# A Minibinder Against a VOC Family Protein

## The binder and its site

We start with a helical minibinder of 66 residues: MGWEKKNNEDLARIFVAMNLRLITKRKAGEDATEIVEMLDSIIAILMEQDPELGRKFAQDKADALG

Its target is a VOC family protein from Pseudomonadota: MSFVRGIEHIALTVPNIEEAEAFFIQAFDAEVLYRTLPKSADDQSGEQVGPINGMPHDNAQRAISMLRMGTGANLELIEVASPTGEPANISTLGPTHFSIVVDDIQAAGRAIRQAGGTMFDGPQECSGAESGPGNQLWFCHTPWKSLIEILQLPSEMTYREGATKTRYIPPASEQDANTPSSR

The two are predicted to dock like this:
Amino acid sequence: MSFVRGIEHIALTVPNIEEAEAFFIQAFDAEVLYRTLPKSADDQSGEQVGPINGMPHDNAQRAISMLRMGTGANLELIEVASPTGEPANISTLGPTHFSIVVDDIQAAGRAIRQAGGTMFDGPQECSGAESGPGNQLWFCHTPWKSLIEILQLPSEMTYREGATKTRYIPPASEQDANTPSSR
Amino acid sequence: MGWEKKNNEDLARIFVAMNLRLITKRKAGEDATEIVEMLDSIIAILMEQDPELGRKFAQDKADALG
């Protein structure tokens, strides 16, 4: 039996940590909790950290920041010395994007554009098991082309027969997040 | 926008990123009115909360405008 409590954060490799922090703060009202690796510290080379996390020997982690958005999971930003490859698109193997739940998808789209992001076509109505009044999705690019999905999910999903869990939706406020359901 | 809810360090992060975008838009001859308005809003808040930083950023914006 696993005592897993869930996904604690996602990490996003970024070309410039100051630009990335500013984007998430402006677009999503994120808060920088701390920097695990400040720019004033020496880079952590792949020789040093590769056995721990797989960093290639010819690269390095240069700066690391932990952010929180709303009541949701944490976001880790990692600036590397030599960003490699193209940003993932929806067809790339591995994680291609992450999703952020918002209360007002149109307002979120405006905030993303103001912060320098780019919106794909949308918002789109969710479909199938995710359909319901007001349930919408909308993809965007950060200024450095990372793929993010924003979600507006006021209506419940349709779950399979026998499901024992529901989809986790971050609560509207920290007060709601801290209130035990049995109280 | 909710600028007043943000701490000065976060406002500074936003300012620096947007001022770089201002420089890029100016070089491209693109409309930067919205960026300038947002920078002005941040400067106004910082002039009350951290006047030394507010004055520095006012100068940085003026330099970006040429």
């Amino acid at each position: 039996m696993s005592f897993v409590r869930g996904i604690e954060h996602i990490a996003l490799t970024v070309p410039n940590i100051e630009e990335a922090e500013a984007f998430f703060i402006q677009a999503f009202d994120a808060e920088v909790l701390y920097r695990t690796l400040p720019k004033s510290a020496d880079d952590q080379s792949g020789e040093q950290v590769g056995p721990i996390n797989g960093m290639p020997h010819d690269n390095a982690q240069r700066a690391i920041s932990m952010l929180r958005m709303g009541t949701g999971a944490n976001l880790e930003l990692i600036e590397v010395a030599s960003p490699t490859g193209e940003p993932a698109n929806i067809s790339t193997l591995g994680p291609t994007h992450f999703s952020i739940v918002v209360d007002d998808i149109q307002a979120a789209g405006r905030a993303i554009r103001q912060a320098g992001g780019t919106m794909f076509d949308g918002p789109q109505e969710c479909s199938g098991a995710e359909s319901g009044p007001g349930n919408q999705l909308w993809f965007c690019h950060t200024p450095w082309k990372s793929l993010i999905e924003i979600l507006q999910l006021p209506s419940e999903m349709t779950y399979r027969e026998g499901a024992t869990k529901t989809r986790y939706i971050p609560p509207a406020s920290e007060q709601d997040a801290n209130t035990p359901s049995s109280r | 926008m909710g600028w007043e809810k943000k701490n000065n360090e976060d406002l500074a992060r936003i300012f620096v990123a947007m001022n770089l975008r201002l420089i890029t838009k100016r070089k491209a001859g693109e409309d930067a009115t919205e960026i300038v308005e947002m920078l002005d809003s941040i400067i106004a808040i910082l002039m009350e909360q951290d006047p030394e930083l507010g004055r520095k950023f006012a100068q940085d914006k003026a330099d970006a405008l040429g």

The binder's first helix lies against a target helix carrying Glu21, Ile25 and Gln26. The binder's opening loop also meets this patch and reaches target Asp29, while its second helix touches Gln114 on another target helix.

Every structure and binding effect here is computed, with no laboratory measurement behind it. Edits are always to the binder, and each mutant is built on and compared with the best design so far, the incumbent.

## The first helix and its neighbours

Our first mutant combines Lys6Arg, Arg13Glu and Met38Glu. In the opening loop, Lys6 forms a salt bridge with target Asp29 and rests against target Ile25, hydrogen-bonding to its backbone. On the first helix, Arg13 pairs with target Glu21 and touches Val32. On the second, Met38 lies against target Gln114.

With these edits, the predicted interaction is undermined. No reliable bound arrangement emerges. A negative charge near target Glu21 may contribute, but we cannot separate the three changes.

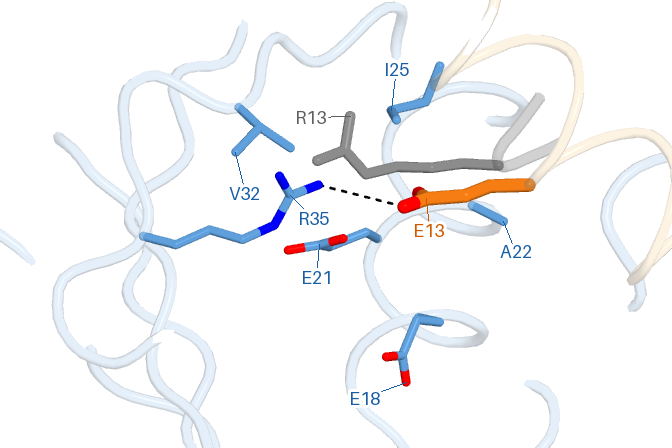
Arg13Glu near target Glu21, Ile25 and Val32, with the old side chain gray, the new one orange and target residues blue. Here and below, any dashes link polar atoms that lie close in one sampled model; the text goes by what most predictions agree on, which may be fewer bonds.

Next comes Met18Gln, further along the first helix, where the methionine only grazes target Gln26.

The consequence of this edit is that predicted binding improves greatly. Gln18 hydrogen-bonds to target Gln26 and the backbone of target Ala115, while binder Arg21 settles against target Gly116. An amide can both donate and accept hydrogen bonds, which probably suits this polar spot better than methionine does. We carry Met18Gln forward.

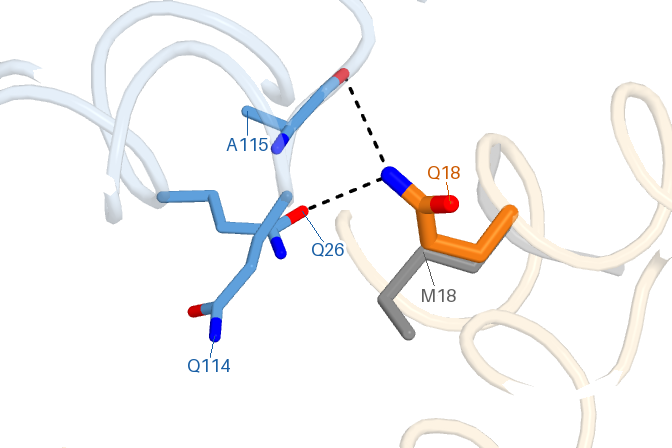
Met18Gln with target Gln26, Gln114 and Ala115.

Now take Arg13Trp, which replaces the arginine paired with target Glu21.

The modelled interface for this mutant is far worse than the incumbent's. The binder has no dependable placement. Tryptophan cannot form the salt bridge, and its broad, rigid ring may fit poorly against the target helix.

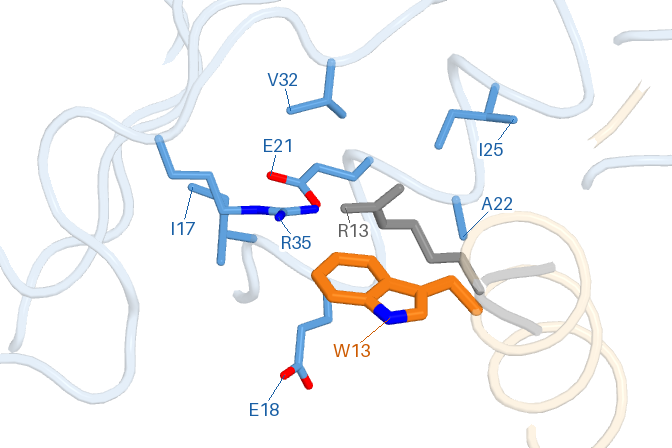
Arg13Trp among target Glu18, Glu21, Ala22 and Ile25.

The next mutant joins Arg13Glu with Leu20Ile, both on the first helix. Arg13 bridges to target Glu21, and Leu20 just brushes target Glu19.

For this variant, predicted affinity falls relative to the incumbent. Glu13 lies against target Glu21 and Ala22, bringing two negative charges together, and Ile20 makes no lasting contact. Repulsion is the likely problem, though the second edit could share the blame.

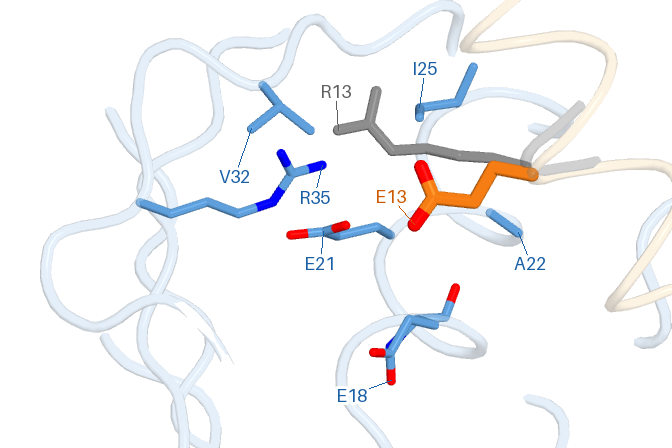
Arg13Glu beside target Glu21 and Ala22.

Consider Arg13Ile, Ile14Leu and Met38His together. Arg13 has its salt bridge to target Glu21, neighbouring Ile14 sits against target Ile25 and Gln26, and Met38 meets target Gln114.

Owing to these changes, the computed interaction is badly weakened. There is no trustworthy complex to inspect. Altered branching at two adjacent positions could spoil the fit of the helix, but the histidine may matter too.

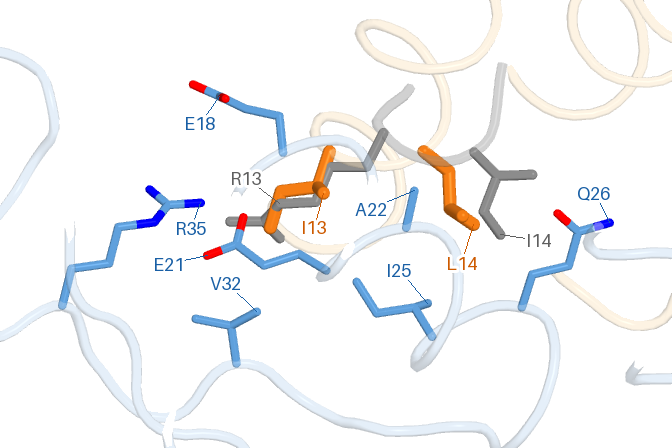
Arg13Ile and Ile14Leu with target Glu21, Ala22, Ile25 and Gln26.

## The flanks at target Asp29 and Gln114

We turn to Lys6Ile, Ile14Tyr and Arg21Ala. Lys6 holds target Asp29 and the Ile25 backbone, and Ile14 contacts target Ile25 and Gln26. Arg21, on the first helix, hydrogen-bonds to the backbone of target Gln114 and leans on Gly116.

When these three are combined, predicted binding worsens sharply. The binder finds no convincing position, plausibly because it loses polar links on both flanks while gaining a bulky ring between them.

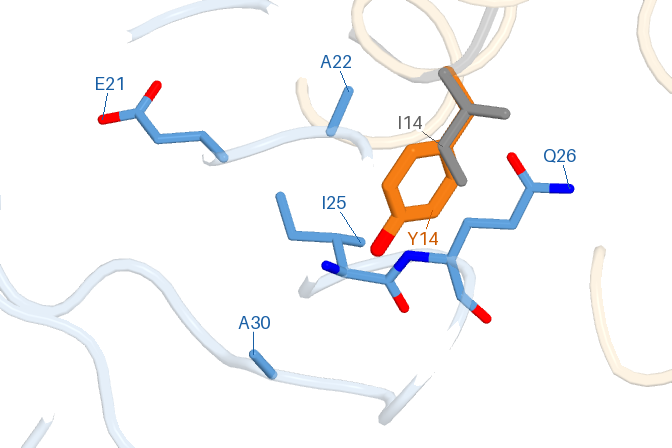
Ile14Tyr, with the mutant laid onto the earlier design's pose, near target Ala22, Ile25 and Gln26.

What about Lys6Ile alone? Again we replace the lysine that reaches target Asp29 and the backbone of Ile25.

Against the target, this mutant's predicted interface is much poorer than the incumbent's. Ile6 merely skims target Ile25, and both the salt bridge and the hydrogen bond are gone. With the edit isolated, we can reasonably infer that lysine's reach and charged tip matter here.

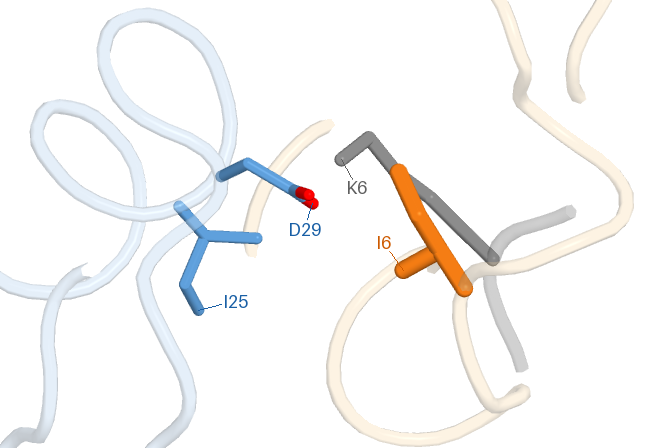
Lys6Ile with target Ile25 and Asp29.

On the second helix, Met38Ser changes the residue resting against target Gln114.

For the serine variant, expected affinity drops below the incumbent's. Ser38 makes only glancing contact with target Gln26, although binder Gln18 gains a hydrogen bond to the backbone of target Gln114. Serine is probably too short to supply the packing that methionine provides.

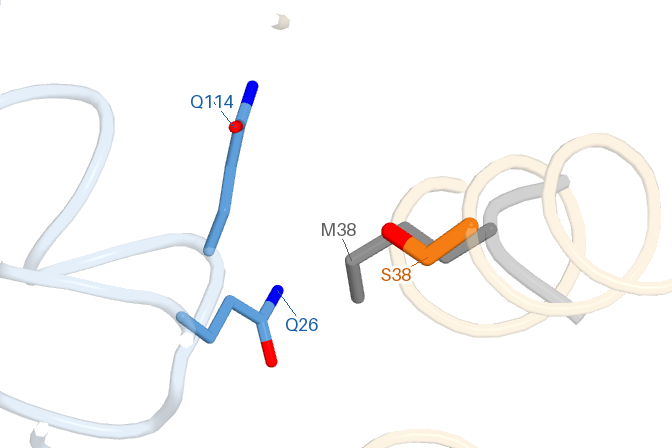
Met38Ser with target Gln26 and Gln114.

## Along the first helix and the opening loop

Now we pair Arg13Phe with Leu20Arg. In the incumbent, which still carries only Met18Gln, Arg13 bridges to target Glu21 and Leu20 lightly touches target Glu19.

As a result of this pair, the modelled interaction is weakened. Phe13 lies against Arg35 on a target strand, and Arg20 forms a salt bridge with target Glu19. Apparently these contacts do not repay what is given up, so a new salt bridge is no guarantee of a better design.

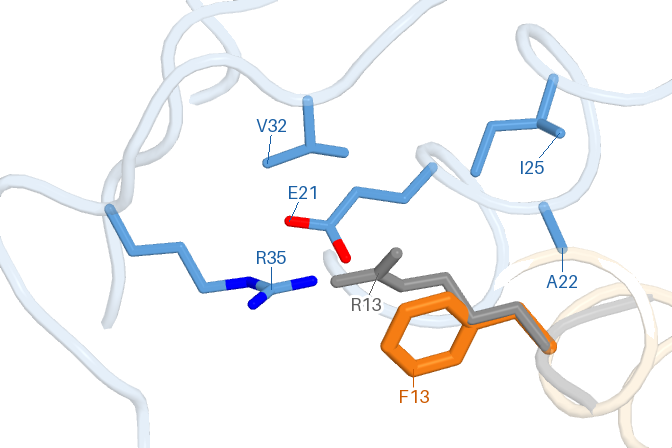
Arg13Phe near target Glu21, Val32 and Arg35.

Trp3Tyr and Arg21Leu come next. In the opening loop, Trp3 rests on target Gln26, while Arg21 engages the target's Gln114 backbone and Gly116.

The predicted consequence is that binding becomes far worse. No clear binding arrangement remains. Leucine's side chain cannot replace arginine's hydrogen bond, which is a plausible cause, but the tyrosine is never tested alone.

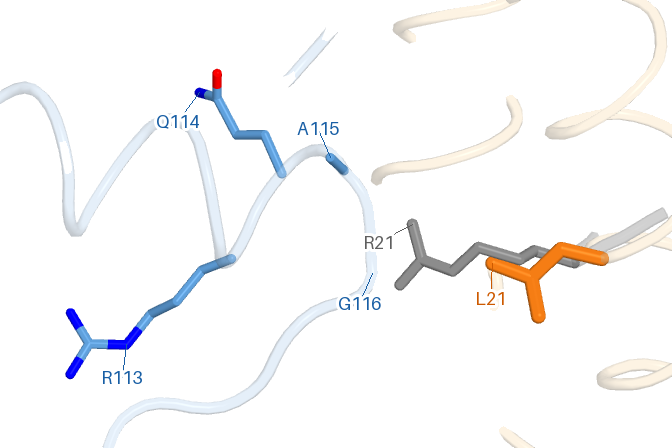
Arg21Leu beside target Arg113, Gln114, Ala115 and Gly116.

Here we have Asp10Gly, Arg13Glu and Met38Arg. The original residues contact target Ile25, Glu21 and Gln114, respectively.

The computed interface for this trio ranks far below the incumbent's. Without a reliable complex, we can only reason from chemistry: glycine may loosen the first helix, glutamate may repel target Glu21, and arginine may fit poorly in methionine's place.

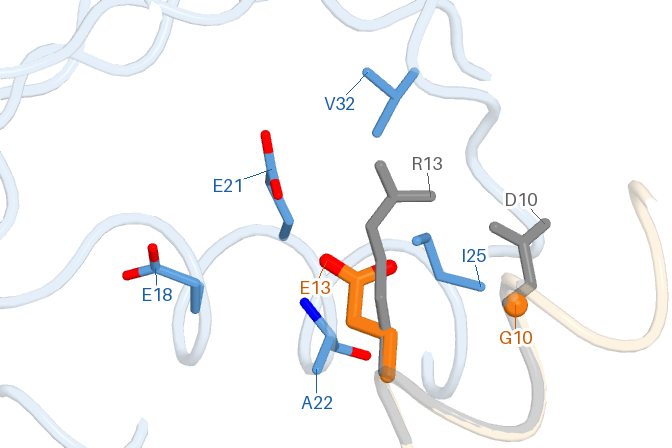
Arg13Glu and Asp10Gly, with the mutant laid onto the earlier design's pose, near target Glu21 and Ile25.

Take Met1Phe with Arg13Leu. Met1, at the tip of the opening loop, has no consistent target contact, and Arg13 pairs with target Glu21.

For this variant, predicted affinity rises above the incumbent's. Phe1 lies against target Gln114, and Leu13 against target Glu18 and Ala22. Binder Glu34 also gains contact with target Gln114, whose backbone now hydrogen-bonds to binder Gln18. Meanwhile, target Ile25 loses its hydrogen bond from binder Lys6 and its packing with binder Ile14.

So the salt bridge at position 13 is dispensable, at least in this combination. Leucine may fit the helix surface well, and phenylalanine may add useful packing, but neither gets sole credit. We keep both.

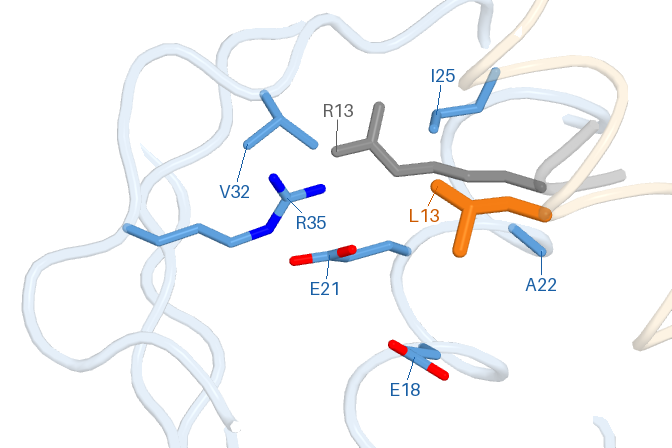
Arg13Leu with target Glu18, Glu21 and Ala22.

The next mutant carries Ala17Gly and Gln18Phe on the first helix. Ala17 scarcely meets target Ala22, while Gln18 hydrogen-bonds to target Gln26 and the Gln114 backbone.

Through these edits, the predicted interaction is severely undermined. Phe18 presses against target Ala22, Gln26 and Ala115. Binder Leu13 shifts from target Glu18 and Ala22 to Ile25 and Val32, and binder Ile14 gains contact with target Ile25 as Asp10 loses it. The new packing probably cannot replace the amide's hydrogen bonds, and glycine may also destabilize the helix.

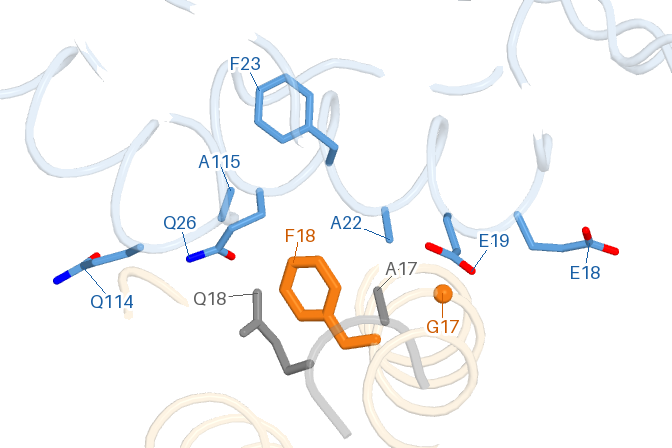
Gln18Phe and Ala17Gly among target Ala22, Gln26, Gln114 and Ala115.

## The rim of the interface

Glu9Tyr changes a residue early in the first helix that forms a salt bridge with target Arg35.

The effect of this single edit is that modelled binding worsens. Tyr9 hydrogen-bonds to the same arginine, and binder Lys6 recovers its bond to the backbone of target Ile25. A neutral hydroxyl seems a poorer partner for arginine than a negative charge is.

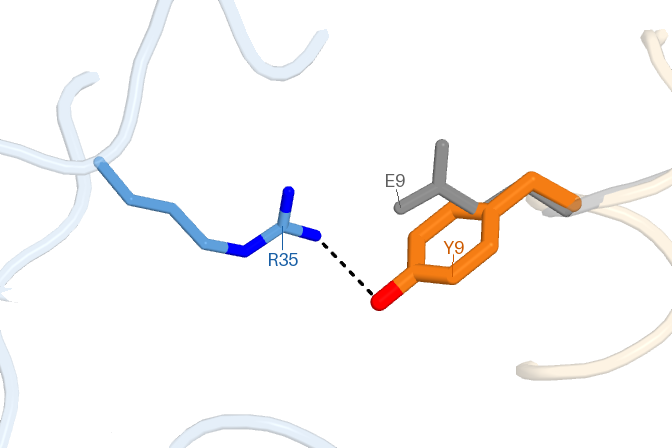
Glu9Tyr beside target Arg35.

Now consider Trp3Phe, Leu20Ser and Gly54Ala. Trp3 lies against target Gln26, Leu20 now rests on target Glu19, and Gly54, in the third helix, has no stable target contact.

The predicted interface for this combination is better than the incumbent's. Phe3 keeps the contact with target Gln26, Ser20 only grazes target Glu19, and binder Lys6 regains its hydrogen bond to the backbone of target Ile25. These contacts do not clearly explain the gain. The smaller ring might let the loop settle, or alanine might steady its helix. All three edits go forward.

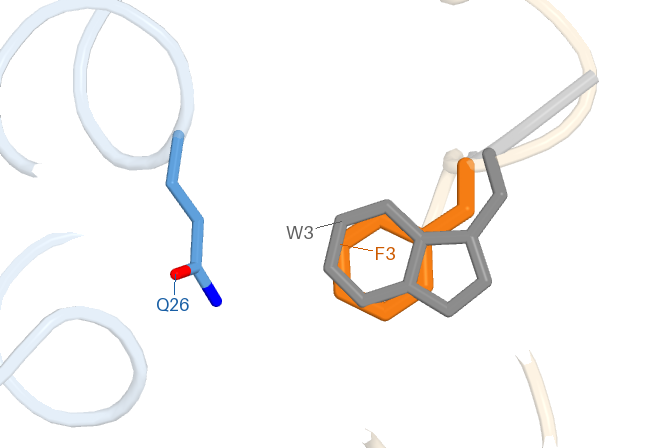
Trp3Phe beside target Gln26.

We then combine Arg21Gln and Met38Gln. Arg21 bonds to the backbone of target Gln114 and touches Gly116, while Met38 sits against that same Gln114.

For this variant, computed affinity falls relative to the incumbent. Gln21 hydrogen-bonds to the backbone of target Ala115. Gln38 bonds to target Gln26 and the Gln114 backbone and still lies against Gln114, but binder Glu34 loses its packing there. The new hydrogen bonds may not repay the lost packing and the cost of taking polar groups out of water.

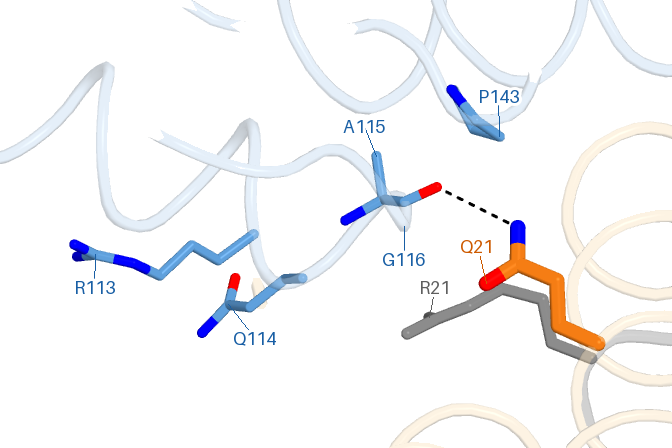
Arg21Gln with target Gln114, Ala115 and Gly116.

## The interface as a whole

The best design carries Met1Phe, Trp3Phe, Arg13Leu, Met18Gln, Leu20Ser and Gly54Ala. It is predicted to bind far better than the starting design, and its interface is modelled with confidence.

Its sequence is: FGFEKKNNEDLALIFVAQNSRLITKRKAGEDATEIVEMLDSIIAILMEQDPELARKFAQDKADALG

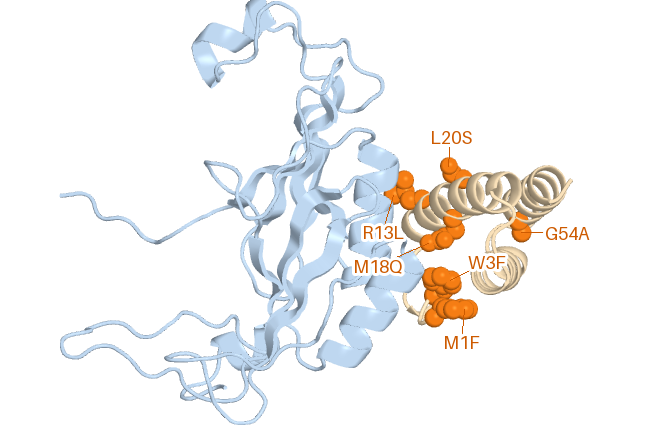
The whole final complex, with the target pale blue, the binder pale orange and side chains that differ from the start as orange spheres.

So what does this target want? The clearest lessons come from single edits. The predictions favor glutamine at binder position 18, hydrogen-bonding to target Gln26 and the backbone near Gln114. They favor lysine at 6 for target Asp29, glutamate at 9 for target Arg35, and methionine's long, nonpolar side chain at 38 for target Gln114.

With less certainty, because the edits come in groups, they favor leucine at binder position 13 and isoleucine at 14 against the target helix, phenylalanines at 1 and 3 against target Gln114 and Gln26, and arginine at 21 reaching the target backbone.

They argue against a negative charge or an aromatic ring at 13, serine at 38, glycine within the first helix, and hydrophobic replacements for the hydrogen-bonding side chains at 6, 18 and 21.